Student: The target is the putative sulfurtransferase YtwF: MKTVSINKNRLFLQHIIYTMADLSQQEWEEQLEKDSNAVILDVRTEEEVEEGIIPNSINIDIYKGQEFVEELEKLDKTKNYYVYCRSGARSGQACAIMKNLGFDKAFNLQGGFMNWEGETA

The starting minibinder is: DKMLVILIAQYESIKQDTKMLLDEIEEGKGPSREEIRRRVDMIRKAEEVFMEEFKKYVKEQLAKQ

A model of the two together, with the target as the first chain:
Amino acid sequence: MKTVSINKNRLFLQHIIYTMADLSQQEWEEQLEKDSNAVILDVRTEEEVEEGIIPNSINIDIYKGQEFVEELEKLDKTKNYYVYCRSGARSGQACAIMKNLGFDKAFNLQGGFMNWEGETA
Amino acid sequence: DKMLVILIAQYESIKQDTKMLLDEIEEGKGPSREEIRRRVDMIRKAEEVFMEEFKKYVKEQLAKQ
């Protein structure tokens, strides 16, 4: 248990660092295109996936809780993960979890699938 | 504690999904009655999983005392 004696500025800076990992759709797409070590991770529900995905996505639903973590632990943590959900909120949380689990790089899609203008499958 | 991080993330995600649905309804972005039902059902299922795992977590923490 961390006490309230932790420096508030350090916690605020850590939060900013996490939000700076959020990429605009253009940045996310351009970086993904050039990345030979990329995995696209969809953290939405199966029902949402049935309505359309970004091509080549794997799906692990963050709302499955412990199962979500168990599935993440099976993944290659040295790859670069391009993570999205409907709006970017769930996938931002997923990126934070992945960093705590030792994943090297996880990039959140700002605006999510609902604002996605690229290809869908 | 990895499980606590996951529980917090689940809770925050549920809050944001609920707020997003309400905002879309209020802004007139037109989720249909059927889409509203689907999203409310997804949120309720997520809350059930969260509560089951939260109860397990609390039980495990009390057993360590």

Where do they meet?

Tutor: Two binder helices cover the target's Y63, G65 and Q66, reaching a hydrophobic patch formed by its V69, I97 and L101 and a charged region around its R86 and R90. None of these binders has been made or tested; structures and outcomes alike are predictions.

Student: I'm curious whether E to R at position 12 holds the target more firmly than the start does.

Tutor: No, about as firmly, by prediction. On the binder's first helix, glutamate only grazes target Q93. Arginine rests against it with no evident benefit, so the start stays.

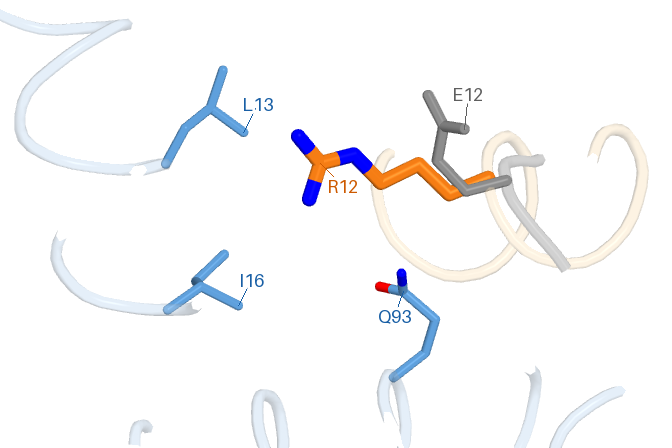
E to R at position 12, with the old side chain gray, the new one orange, and target L13, I16 and Q93 blue. Only one of the repeated predictions is pictured each time, with dashes for its possible hydrogen bonds; the text counts only contacts that most of the models share.

Student: Does the mutant with E to A at position 35 show enhanced affinity?

Tutor: No, predicted affinity is diminished. Binder E35, on the second helix, just brushes target R86, and the alanine mutant has no reliable placement. The negative charge may help even at a distance.

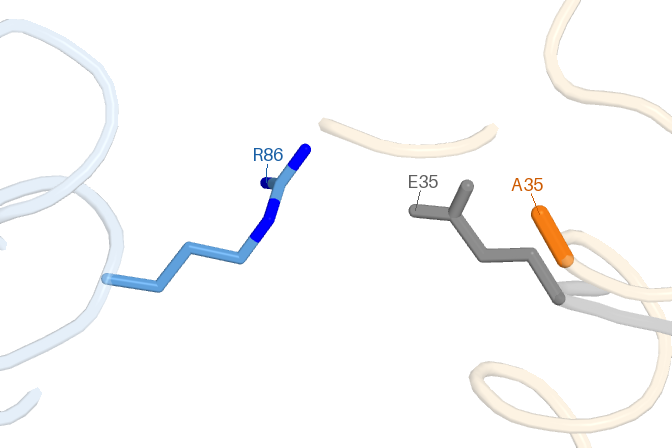
E to A at position 35, beside target R86.

Student: If built, would a mutant with S to D at position 13 and I to L at position 14 bind better than the start?

Tutor: Probably not; it is predicted to fall far short. Both original first-helix residues touch target Y63 and hydrogen-bond to it through their backbones, and the serine also meets target R90. The mutant cannot be placed confidently. Either mutation could disturb the fit around the tyrosine.

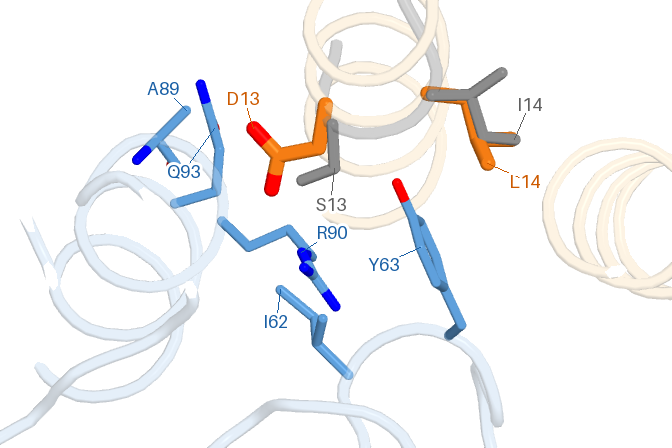
S to D at position 13 and I to L at position 14, overlaid on the earlier pose near target Y63 and R90.

Student: I only have budget for improved binding. Does E to N at position 12 with E to R at position 52 qualify?

Tutor: It qualifies; predicted binding goes up, and both mutations carry forward. Asparagine settles against target Q93, and binder K2 gains a salt bridge to target E73. Position 52, on the second helix, makes no lasting contact before or after. Neither mutation can take the credit alone.

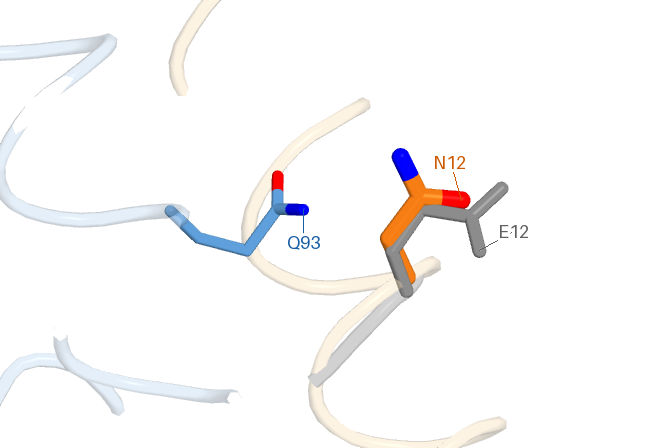
E to N at position 12, beside target Q93.

Student: Does I to L at position 6 leave the target bound more firmly than the best design so far does?

Tutor: Yes, more firmly in the model, so leucine stays. This first-helix residue keeps its contacts with target G65 and V69 and adds Q66. Binder M3 also reaches that glutamine, and binder Q10 hydrogen-bonds to the backbone of target I62. Branching farther from the backbone may let the helix sit better.

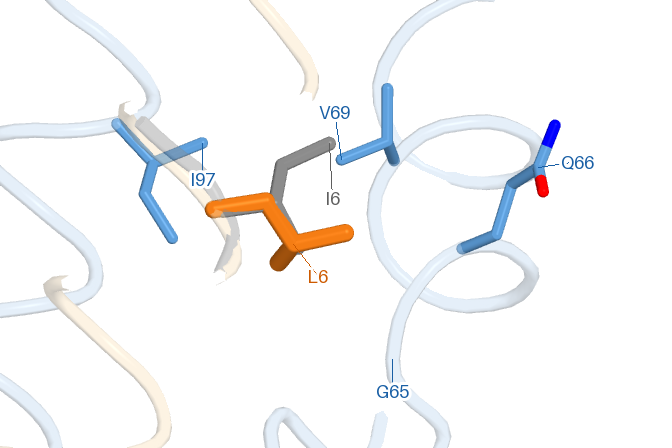
I to L at position 6, among target G65, Q66, V69 and I97.

Student: Is affinity enhanced by M to G at position 42 with E to D at position 53?

Tutor: No, computed affinity is greatly diminished. Both sit on the second helix. Methionine lies against target T45, Y63 and R90, while glycine loses those contacts and may loosen the helix. Aspartate keeps glutamate's hydrogen bond to the backbone of target Q66, but not its packing against G65 and Q66. This pair alone cannot separate the effects.

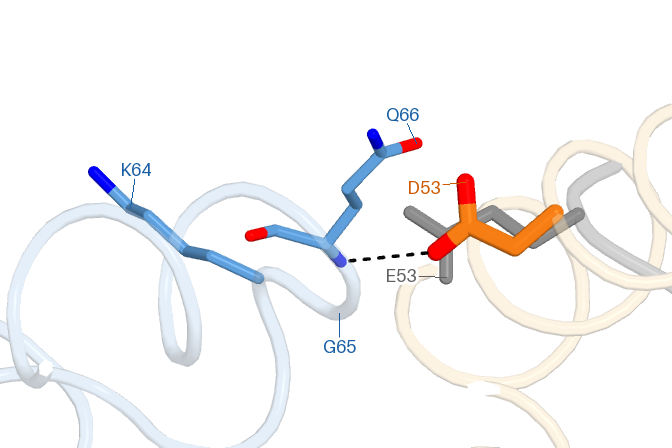
E to D at position 53, near target K64, G65 and Q66.

Student: Assuming it were built, would V to Q at position 5 beat the best design so far?

Tutor: Probably not; expected binding is far weaker. This first-helix valine nestles against target I97 and N100, and glutamine leaves no dependable pose. A longer, polar side chain plausibly suits the hydrophobic patch poorly.

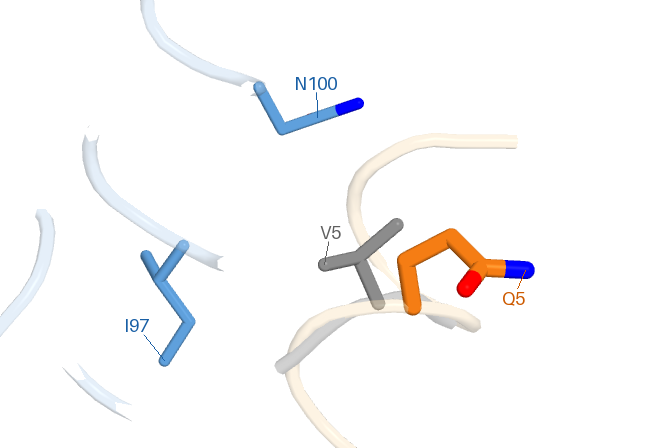
V to Q at position 5, overlaid on the earlier pose beside target I97 and N100.

Student: Does Q to L at position 10 with R to E at position 39 qualify for my budget?

Tutor: It doesn't; predicted binding goes down. Leucine trades the hydrogen bond to target I62 for contact with Y63. On the second helix, glutamate replaces a like-charge encounter with target R86 by a salt bridge. That looks favorable, but binder S13 loses its hold on target Y63, which may outweigh the gains.

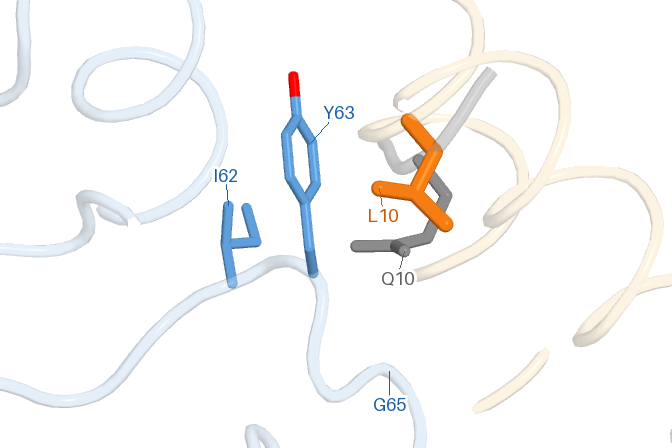
Q to L at position 10, near target I62, Y63 and G65.

Student: I wonder whether M to W at position 42 gives a firmer hold.

Tutor: No, the modelled hold is much weaker. Methionine fits against target T45, Y63 and R90, whereas the tryptophan mutant has no convincing placement. Its rigid rings are probably too bulky there.

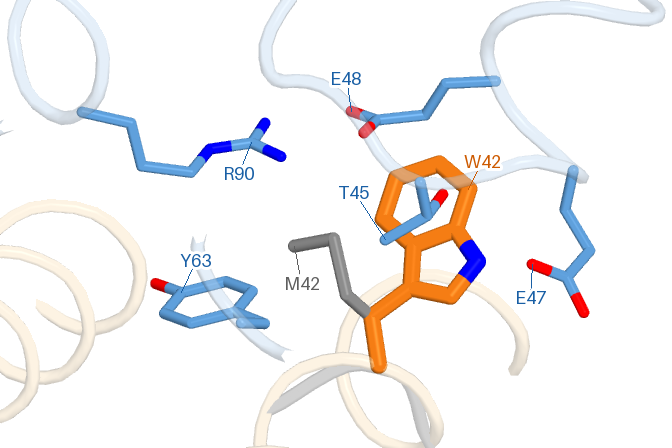
M to W at position 42, overlaid on the earlier pose near target T45, Y63 and R90.

Student: Does K to S at position 45 enhance affinity?

Tutor: No, predicted affinity drops sharply. This second-helix lysine only skims target E47, yet serine leaves the pose uncertain. Lost charge attraction or a less stable helix might contribute, but the contacts don't explain so large a drop.

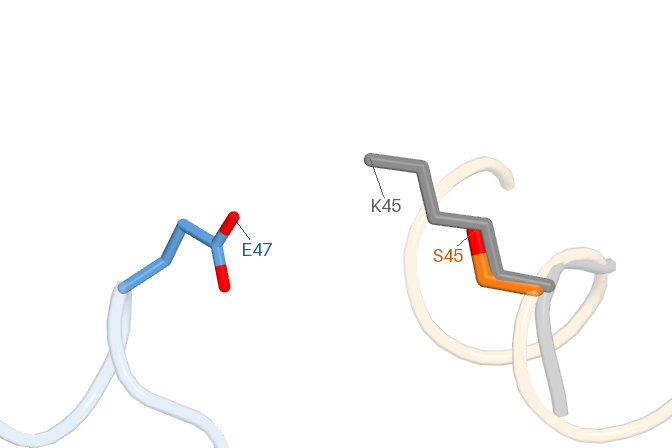
K to S at position 45, overlaid on the earlier pose beside target E47.

Student: Would a mutant with L to W at position 6 outbind the best design so far?

Tutor: Probably not; it falls far short in the prediction. Leucine fits against target G65, Q66 and V69, and no trustworthy pose emerges with tryptophan. Space there appears limited.

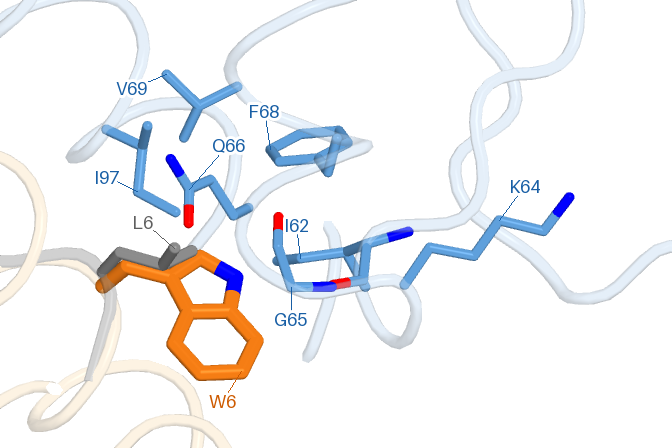
L to W at position 6, overlaid on the earlier pose near target G65, Q66 and V69.

Student: Is E to R at position 53 worth my budget?

Tutor: It isn't; computed binding falls steeply. Glutamate lies against target G65 and Q66 and hydrogen-bonds to the latter's backbone, while the arginine mutant cannot be placed reliably. The site likely wants a hydrogen-bond acceptor, and arginine's side chain is a donor.

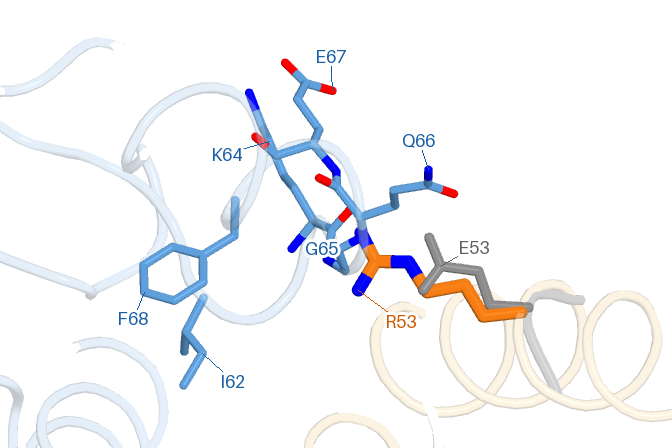
E to R at position 53, overlaid on the earlier pose near target K64, G65 and Q66.

Student: Does E to S at position 53 hold the target more firmly?

Tutor: No, far less firmly, by prediction. Serine keeps none of glutamate's steady contacts, and binder M3 and L6 lose touch with target Q66. It is probably too short to reach.

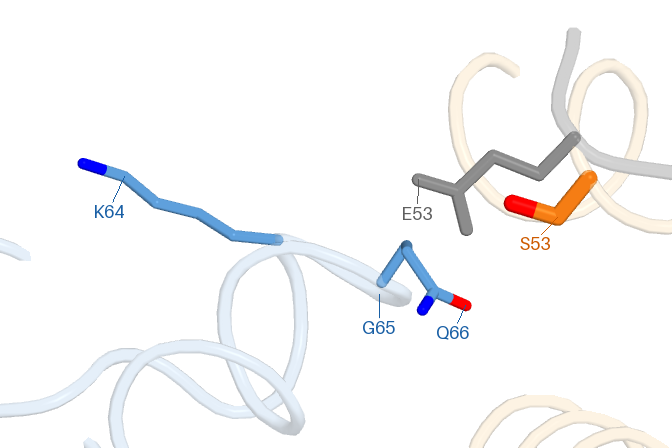
E to S at position 53, near target K64, G65 and Q66.

Student: Does the mutant with Q to M at position 10 show enhanced affinity?

Tutor: Yes, predicted affinity is enhanced, and methionine is kept. It gives up the hydrogen bond to target I62 to lie against Y63 and G65. Target Q66 loses contact with binder L6 but gains a hydrogen bond from binder K56. A flexible nonpolar chain may suit the tyrosine ring. Leucine reaches that ring too, but its accompanying mutation prevents a clean comparison.

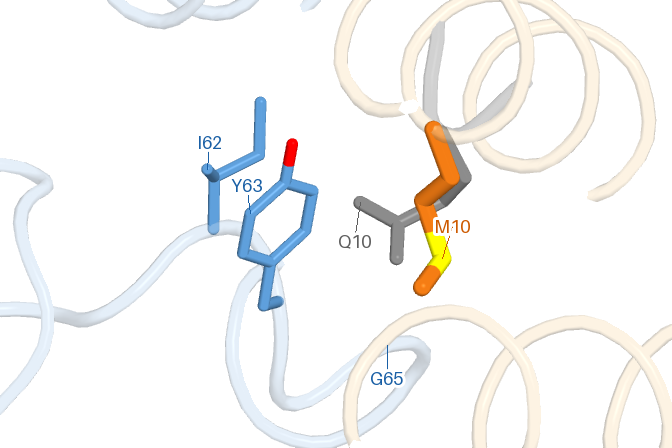
Q to M at position 10, near target I62, Y63 and G65.

Student: If built, would A to Y at position 9 beat the best design so far?

Tutor: Probably not; modelled binding is far weaker. On the first helix, tyrosine keeps alanine's contacts with target Q93 and I97 and adds A96, but binder E53 loses touch with target G65. The ring may wedge the partners apart despite the added contact.

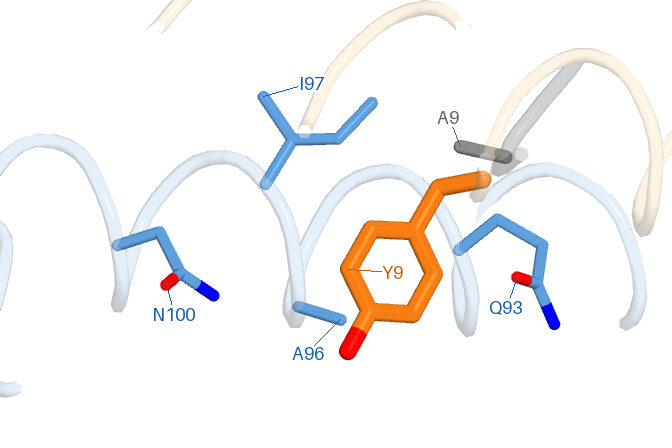
A to Y at position 9, among target Q93, A96, I97 and N100.

Student: Does E to D at position 53, by itself, qualify for my budget?

Tutor: It qualifies; predicted binding goes up, and aspartate is kept. It sheds glutamate's packing but preserves the hydrogen bond to the backbone of target Q66, while binder R52 gains one to the backbone of target K64. The shorter acid may draw the helix closer. This suggests that glycine at position 42 is what hurts the earlier pair, though the backgrounds differ.

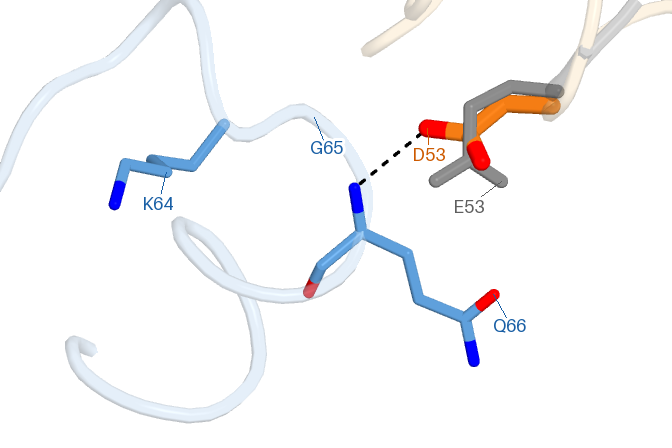
E to D at position 53, beside target K64, G65 and Q66.

Student: Which design is best overall?

Tutor: The one carrying L6, M10, N12, R52 and D53. It has a confidently modelled interface and is predicted to bind far better than the start: DKMLVLLIAMYNSIKQDTKMLLDEIEEGKGPSREEIRRRVDMIRKAEEVFMRDFKKYVKEQLAKQ

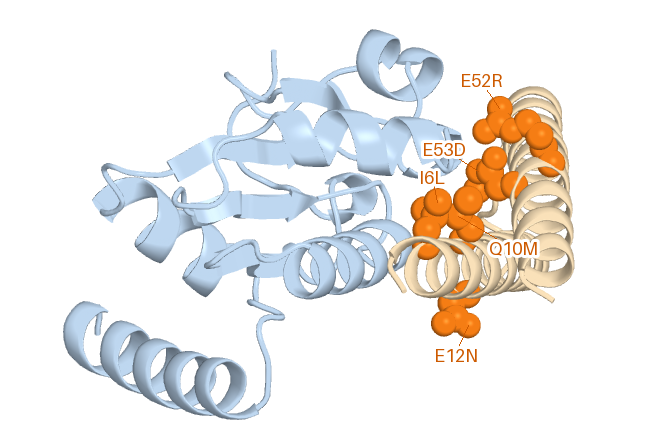
The final complex, with the target pale blue, the binder pale orange, and side chains that differ from the start as orange spheres.

Student: So what does this target want from a binder?

Tutor: The predictions favor surrounding target Y63 with the binder's nonpolar M10, I14, M42 and A46, alongside its hydrogen-bonding S13 and D17. Against target V69 and I97, they favor modest hydrophobic side chains: valine at position 5, leucine at 6 and alanine at 9. Position 53 does best with a short acid bonded to the backbone of target Q66. Binder K2, D17, E24 and R38 supply opposite charges to target E73, R90, R86 and E51, respectively.

They argue against large aromatics at positions 6, 9 and 42, glutamine at 5, and arginine or serine at 53. They also favor keeping binder E35 and K45, however slight their contacts look.